Mutating a nanobody against competence protein J

The target, competence protein J (ComJ) from Paenibacillus: MQHTKMTQEVDLTISHHQIQVRSRDFDEDLCQWGETNIKQGVVIHPGYLTFDPIPDDAFGAWVKLALKEAFIEDPNAQRRMVVPFDVLDPGKLELLSVMSHAAIELPLQAGRYALYFEICEDEEVYYRLTFVHEGERVLARYLMDDEWGGQAGEALTLGYC

The starting nanobody (VHH): QVQLQESGGGLVQAGGSLRLSCAASGRTDNSYVMGWYRQAPGKERELVATILGGIRPKYADSVRGRFTIARDNAKNTVYLQMNSLNPEDTAVYYCNAVDLTYEYPADGQYWGQGTQVTVSS

Folding the sequences together gives this model.
Amino acid sequence: MQHTKMTQEVDLTISHHQIQVRSRDFDEDLCQWGETNIKQGVVIHPGYLTFDPIPDDAFGAWVKLALKEAFIEDPNAQRRMVVPFDVLDPGKLELLSVMSHAAIELPLQAGRYALYFEICEDEEVYYRLTFVHEGERVLARYLMDDEWGGQAGEALTLGYC
Amino acid sequence: QVQLQESGGGLVQAGGSLRLSCAASGRTDNSYVMGWYRQAPGKERELVATILGGIRPKYADSVRGRFTIARDNAKNTVYLQMNSLNPEDTAVYYCNAVDLTYEYPADGQYWGQGTQVTVSS
């Protein structure tokens, strides 16, 4: 019996301020960064998220994906935020940067998730994306104070801004 | 449709400074990430610096603390201030713009022709 993996690691080439997670077709209208989006480090659209990876020198960084029943914090996180993520089409789940992309192979089904994004550093920078199935849409917010202006509990602005 | 034109390269002694400019013509807005790459003879092209929206710079480790990227949106121009130059900085420097509105943004890249920077010891 093959067991469905609940974790996935991708060695993503990261440049040009983009880690994107989407569950729908490409839409050029969802790719823009406004001034508030830049300052907060994320652009949030239904099924279409773009994160600024922020730390310098991340030419290649591990992006660690997980589907969990409950979120468990990484003690190495330098930024942590939670955002709503709708899986609109499970067949279109994709992780992208400017230079590379990979299918998200977690057994995500159509529905609502909380997506926890963490910027972490041990010896090197890595990223975590943790999906937690949620019945209610989460409030997009920072979950910790950070060096880039994030304040725990402060709401993130949805959409182009 | 975006054209990029670099200027400011040249010969400089080690420890010196240069300022590169990249003028963009055509449409550039918050959907573009501007940056600089360099390529030394016999080496692969490497990222030097990028800037998102004139606000969020990012630097390669080898240049952090010595180079500064800035964008002047009114002039549609990106600058690279290079201080404390050493011979290892000798390379052709290329301006780069990535149009984030492509499905796979690597397909929406634009490059300048390059400007030579030579650092003598």
């Amino acid at each position: 019996m093959q067991h469905t993996k609940m974790t996935q690691e991708v060695d993503l080439t990261i440049s040009h301020h983009q880690i994107q997670v989407r569950s729908r077709d490409f839409d050029e209208d969802l790719c823009q960064w406004g001034e508030t989006n830049i300052k907060q480090g994320v652009v949030i659209h239904p099924g279409y998220l773009t994160f600024d990876p922020i730390p310098d020198d991340a030419f290649g960084a591990w992006v660690k994906l997980a589907l969990k029943e409950a979120f468990i914090e990484d003690p190495n996180a330098q930024r942590r935020m939670v955002v709503p993520f709708d899986v609109l089409d499970p067949g279109k789940l994709e992780l992208l940067s400017v230079m590379s992309h990979a299918a998200i192979e977690l057994p995500l089904q159509a529905g609502r998730y909380a997506l926890y994004f963490e910027i972490c550093e041990d010896e090197e920078v890595y990223y975590r994306l943790t999906f937690v199935h949620e019945g209610e849409r989460v409030l997009a917010r920072y979950l910790m104070d950070d060096e880039w202006g994030g304040q725990a509990g402060e709401a993130l602005t949805l959409g182009y801004c | 449709q975006v054209q990029l034109q670099e200027s400011g390269g040249g010969l400089v002694q080690a420890g010196g400074s240069l300022r590169l400019s990249c003028a963009a013509s055509g449409r550039t807005d918050n959907s573009y990430v501007m940056g600089w790459y360099r390529q030394a003879p016999g080496k692969e092209r490497e990222l030097v610096a990028t800037i998102l929206g004139g606000i969020r710079p990012k630097y390669a480790d080898s240049v952090r603390g010595r180079f500064t990227i800035a964008r002047d949106n009114a002039k549609n121009t990106v600058y690279l201030q290079m201080n404390s130059l050493n011979p290892e900085d000798t390379a052709v420097y290329y301006c780069n713009a990535v149009d984030l509105t492509y499905e796979y943004p690597a397909d929406g890249q634009y490059w300048g022709q390059g400007t030579q920077v030579t650092v003598s010891s």

The site on ComJ consisted mostly of loops. The target's His16 and His17 met residues from all three of the nanobody's binding loops, or CDRs. CDR2 also reached a target helix carrying Glu35 and Ile38, and an acidic stretch from Asp52 to Asp57. CDR1 lay against the target's Trp33, while CDR3 extended over its Gln18, Arg22, Phe26 and Val98.

All structures here were predicted, and every statement about binding rests on scoring those models, with nothing measured. Residues are numbered sequentially along each chain, without an antibody numbering scheme. Each mutant carried one mutation in the nanobody and was compared with the reference, the best design up to that point.

Mutant 1. Changing Arg56 to Gln in CDR2 left predicted affinity about the same. The arginine had formed a salt bridge with the target's Asp52 and rested against His17, to which its backbone also hydrogen-bonded. Glutamine lost both polar interactions but stayed against the target's His17 and reached Ile38. The salt bridge therefore seemed dispensable, at least with glutamine in its place. The starting design remained the reference.

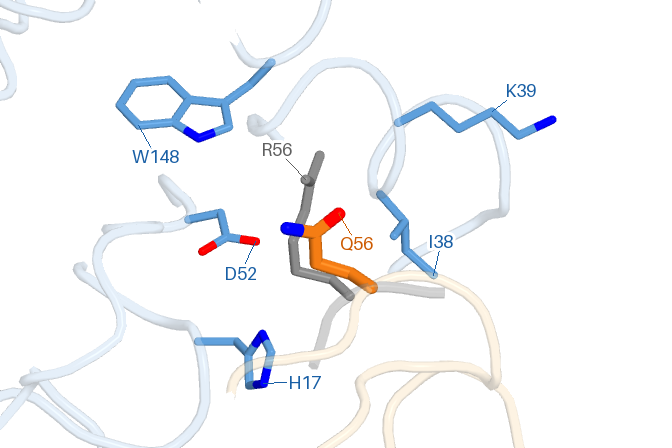
Arg56 to Gln, with the old side chain in gray, the new one in orange, and target residues including His17, Ile38 and Asp52 in blue. Each close-up shows one of several predicted models, with close polar atoms joined by dashes; some don't hold up in repeat predictions, and the text doesn't count them.

Mutant 2. Arg56 to Ile was expected to reduce affinity. Like glutamine, isoleucine gave up the salt bridge and the backbone hydrogen bond while touching the target's His17 and Ile38, so those losses alone could not explain the drop. A flexible, polar side chain may suit this spot near an aspartate better than a branched hydrocarbon does. A new hydrogen bond from the binder's Tyr37 to the target's His16 did not compensate, and Arg56 stayed.

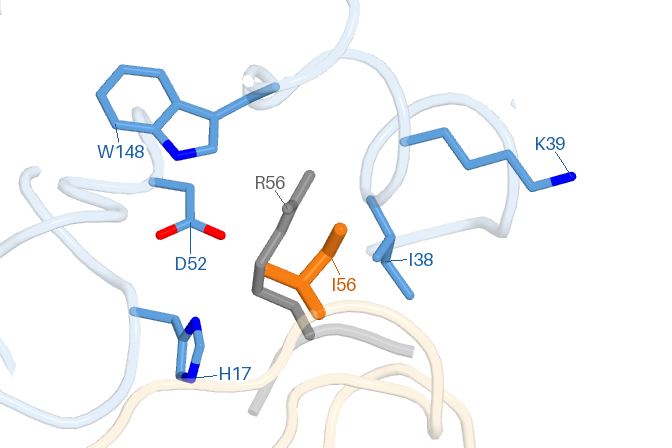
Arg56 to Ile, shown with the target's His17, Ile38, Lys39, Asp52 and Trp148.

Mutant 3. With Ile55 to Lys, also in CDR2, predicted affinity fell. Isoleucine had nestled against Glu35 and Ile38 on the target's helix, whereas lysine only grazed Ile38 and formed no salt bridge with the glutamate. The binder's Arg56 gained a hydrogen bond to the backbone of that same Ile38, but the lost nonpolar packing probably mattered more. The mutation was dropped.

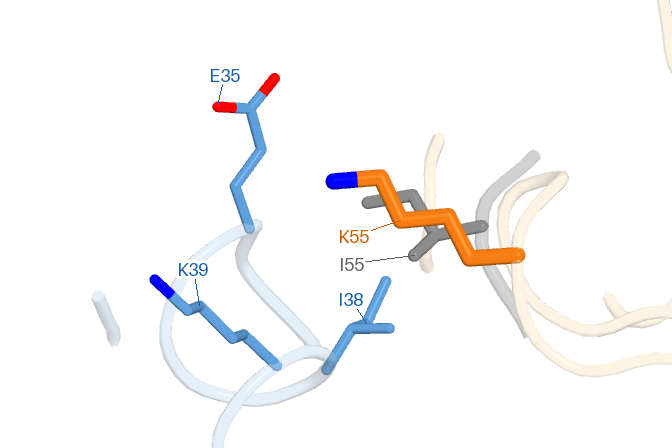
Ile55 to Lys beside the target's Glu35, Ile38 and Lys39.

Mutant 4. Tyr59 to Thr in CDR2 was expected to enhance affinity, and this mutant became the reference. The tyrosine's backbone had hydrogen-bonded to the target's Asp56, while threonine made no consistent contact, so the local picture did not explain the gain. Elsewhere, the binder's Asn30 added a backbone-to-backbone hydrogen bond with the target's Trp33, and the binder's Arg56 bonded to the backbone of the target's Ile38. Removing the tyrosine may have let the nanobody settle a little differently.

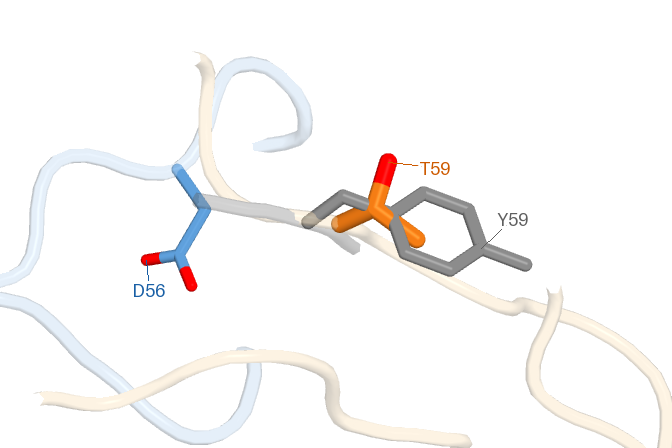
Tyr59 to Thr next to the target's Asp56.

Mutant 5. Ser31 to Leu in CDR1 made no clear difference to predicted affinity. Serine had only brushed the target's Gln32, and leucine found no lasting partner for its larger, nonpolar side chain. The binder's Tyr32 came to rest on the target's Gln32 and Trp33, while the binder's Asn30 lost its packing and backbone-to-backbone bond with Trp33. These and other shifts may have balanced out. Ser31 was retained.

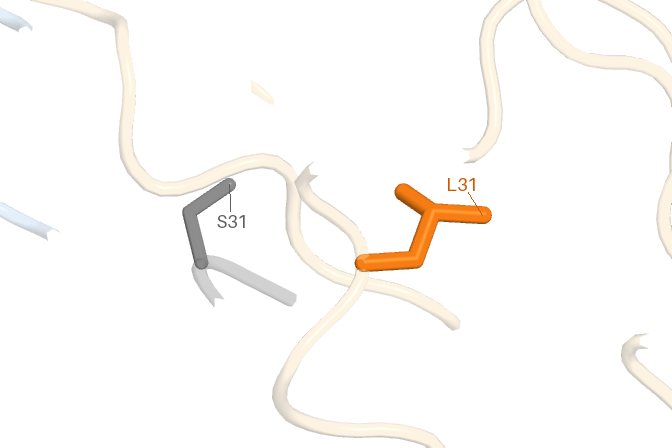
Ser31 to Leu, with the old binder laid onto the new pose and no target residue near enough to draw.

Mutant 6. After Pro105 to Asp in CDR3, predicted affinity fell sharply. Proline had sat against the target's Val98, which aspartate hardly reached. The mutation replaced a rigid, nonpolar ring with a charge beside a hydrophobic residue, and it may also have loosened the loop. Contacts shifted well beyond CDR3, with the binder's Asn30 no longer packing against the target's Trp33. The reference kept Pro105.

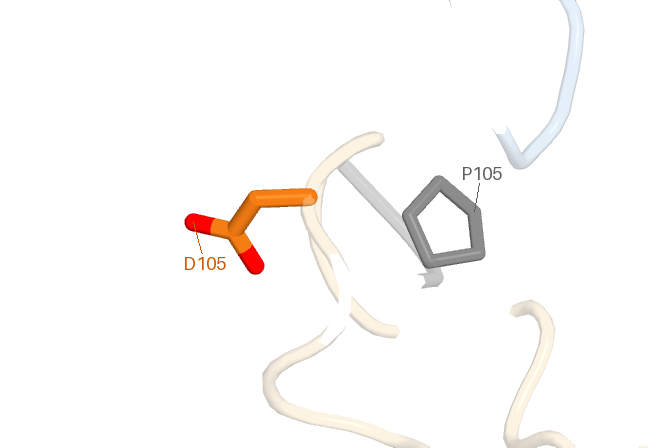
Pro105 to Asp, with the old binder superimposed on the new pose and no target residue close enough to show.

Mutant 7. Met34 to Leu in CDR1 was expected to leave affinity essentially unchanged. Neither side chain made steady contact with ComJ, and both are hydrophobic and similar in size. The binder's Lys58 traded interactions with the target's Asp52 and Ile54 for a hydrogen bond to the Pro55 backbone, and the binder's Thr59 gained one to the target's Asp56. With no net benefit, Met34 stayed.

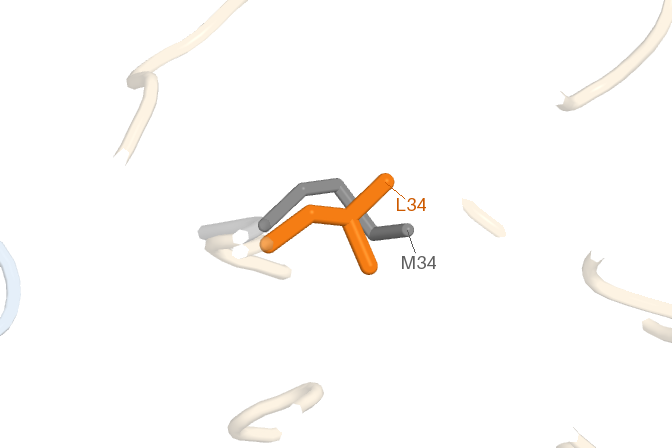
Met34 to Leu, with no target residue within drawing distance.

Mutant 8. Leu100 to Gly in CDR3 gave what was expected to be a much weaker binder. Leucine had pressed against the target's Gln18, while glycine, which lacks a side chain, only skimmed Gln18 and Cys31. The likely costs were lost packing and a floppier loop. The binder's Asn30 also lost its backbone-to-backbone bond with the target's Trp33. This mutation was discarded.

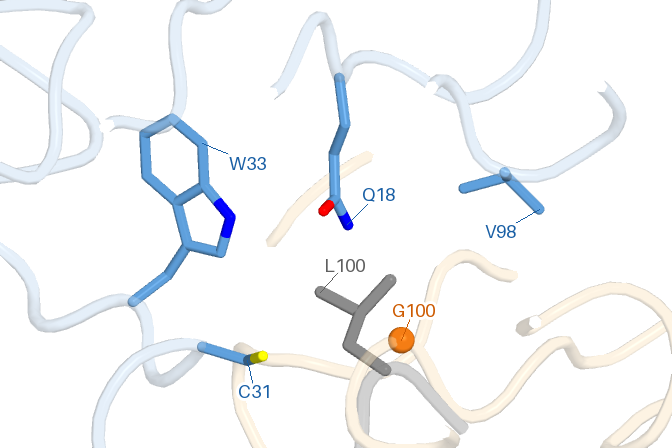
Leu100 to Gly among the target's Gln18, Cys31, Trp33 and Val98.

Mutant 9. Glu103 to Asp in CDR3 was expected to reduce affinity. Both acids formed a salt bridge with the target's Arg22 and lay against Phe26, so the direct contacts offered no explanation. However, the two hydrogen bonds that had appeared with mutant 4 were gone. Aspartate is one carbon shorter, and reaching the same partners may have pulled the nanobody slightly out of position. Glu103 was kept.

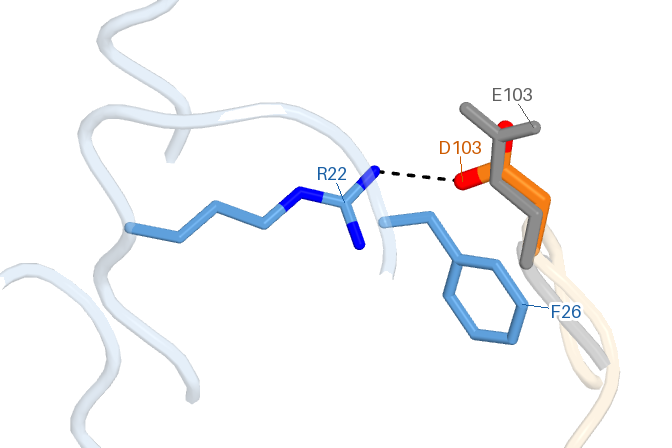
Glu103 to Asp with the target's Arg22 and Phe26.

Mutant 10. With Val33 to Ile in CDR1, predicted affinity rose. Valine had touched only the target's His16, but isoleucine, larger by one carbon, reached His17 as well, plausibly filling the space beside the two rings more completely. The binder's Tyr37 and Thr50 also gained hydrogen bonds to the target's His16 and Ser15 backbone, respectively, although the binder's Lys58 lost its salt bridge to the target's Asp52. Ile33 joined Thr59 in the new reference.

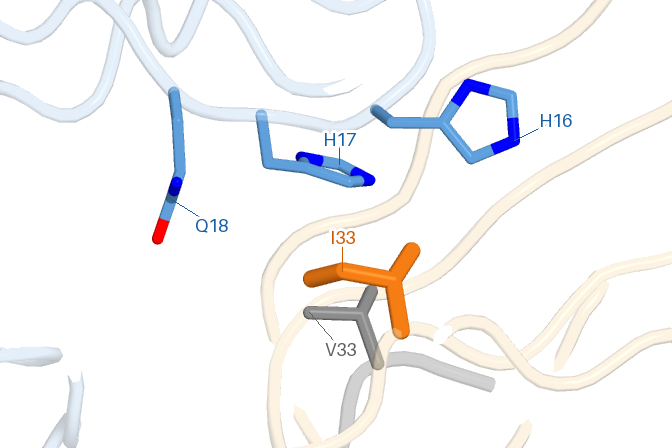
Val33 to Ile beside the target's His16, His17 and Gln18.

Mutant 11. Pro57 to Thr in CDR2 produced what was expected to be a weaker binder. Both residues made only glancing contact with the target's His17 and Asp56. The clearer changes lay elsewhere: the binder's Ile33 slipped off the target's His17, and the binder's Tyr37 exchanged its hydrogen bond to the target's His16 for simple packing. This suggested an indirect effect through loop shape. Pro57 remained.

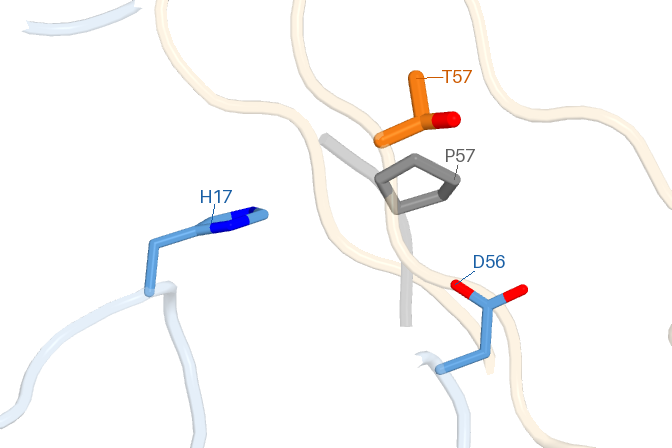
Pro57 to Thr near the target's His17 and Asp56.

Mutant 12. When Lys58 was changed to Arg in CDR2, predicted affinity held about level. Lysine had lain between two target loops, hydrogen-bonding to the backbones of Pro55 and Ala58. Arginine kept those bonds and added one to the target's Ile14 backbone, but no longer packed against Ile14 or Phe59. Either long, positive side chain seemed to suit these backbone carbonyls, and the reference did not change.

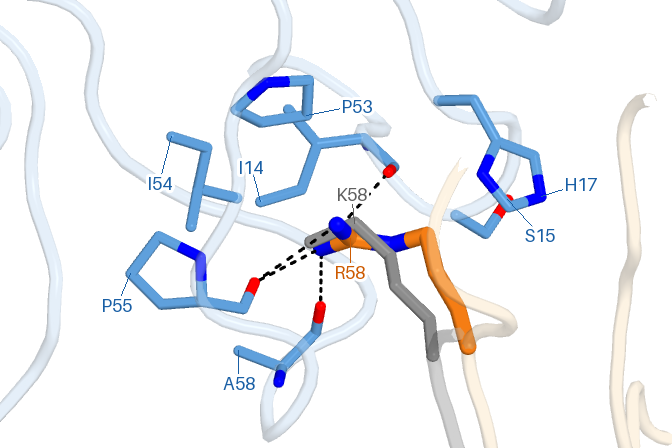
Lys58 to Arg among target residues including Ile14, His17, Pro55 and Ala58.

Mutant 13. Pro57 to His was expected to have little effect on affinity. Histidine, too, only brushed the target's His17 and Asp56. The binder's Tyr37 and Arg56 lost hydrogen bonds to the target's histidine pair, while its Leu52 gained contact with the target's Ile38. Proline's rigidity thus appeared not to be essential, and threonine's branching close to the backbone may have been the earlier problem. The reference still kept Pro57.

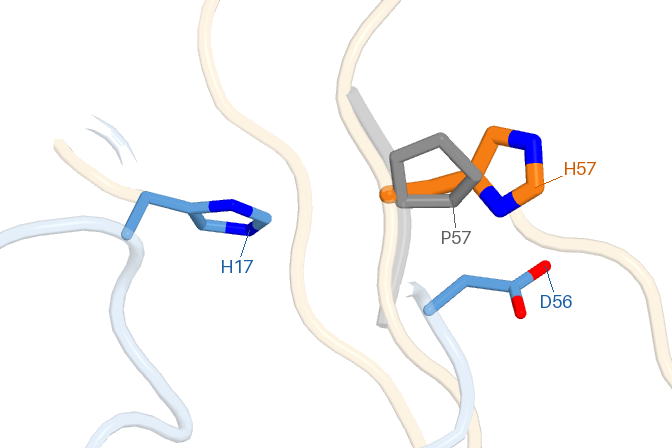
Pro57 to His near the target's His17 and Asp56.

Mutant 14. Leu100 to Trp in CDR3 was expected to reduce affinity greatly. Tryptophan preserved leucine's contact with the target's Gln18 and added Cys31, but the binder's Asn30 and Ile33 lost their packing against the target's Trp33 and His17, respectively. The bulky ring may have displaced neighboring parts of the interface. Together with the glycine result, this pointed to a need for intermediate size, and Leu100 stayed.

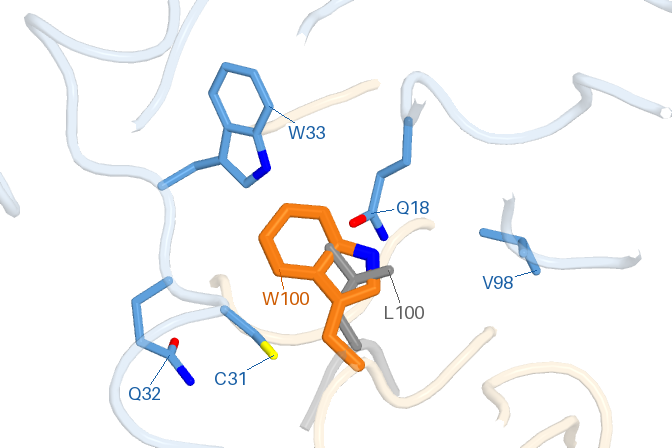
Leu100 to Trp with the target's Gln18, Cys31, Gln32, Trp33 and Val98.

Mutant 15. Thr59 to His in CDR2 gave what was expected to be a stronger binder. In the reference, threonine by now had a backbone-to-backbone hydrogen bond with the target's Asp56. Histidine bonded to Asp56 through both backbone and side chain, and lay against it too. Its compact, polar ring probably suited the aspartate better than threonine or tyrosine had. The binder's Arg64 also gained a bond to the target's Asp57 backbone, while its Lys58 lost some contacts. His59 was carried forward.

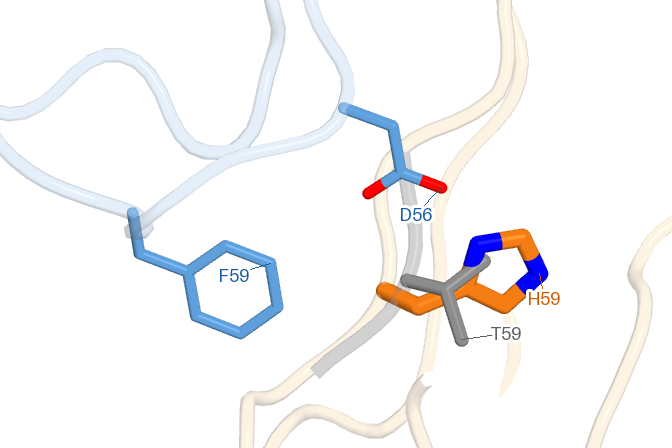
Thr59 to His with the target's Asp56 and Phe59.

The best design was mutant 15, which differed from the start by Val33 to Ile and Tyr59 to His. Its interface was modelled with confidence, and it was expected to be a far stronger binder than the starting nanobody.

Its sequence: QVQLQESGGGLVQAGGSLRLSCAASGRTDNSYIMGWYRQAPGKERELVATILGGIRPKHADSVRGRFTIARDNAKNTVYLQMNSLNPEDTAVYYCNAVDLTYEYPADGQYWGQGTQVTVSS

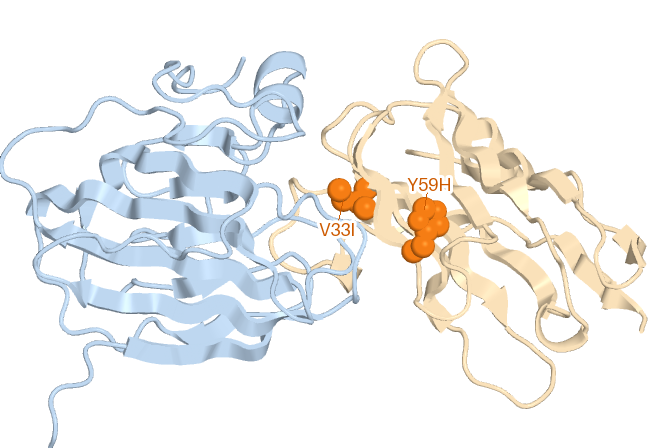
The final complex, with ComJ in pale blue, the nanobody in pale orange, and its changed side chains, Ile33 and His59, as orange spheres.

Overall, the predictions favored a binder that closely surrounded ComJ's His16 and His17 while offering polar partners to its acidic loop. On the nanobody, that meant isoleucine at position 33 against the histidine pair, histidine at 59 against the target's Asp56, lysine or arginine at 58, and arginine or glutamine at 56. Around this center, they favored the binder's nonpolar Ile55 on the helix, Leu100 on the target's Gln18 and Pro105 on the target's Val98, along with the longer acid, glutamate, at 103.

The predictions argued against putting lysine at 55 or aspartate at 105, where nonpolar packing was lost, and against very small or very large residues at 100. They also disfavored the branched side chains tried at 56 and 57. For this target, fit across the whole modelled interface appeared to matter more than an extra contact at any one position.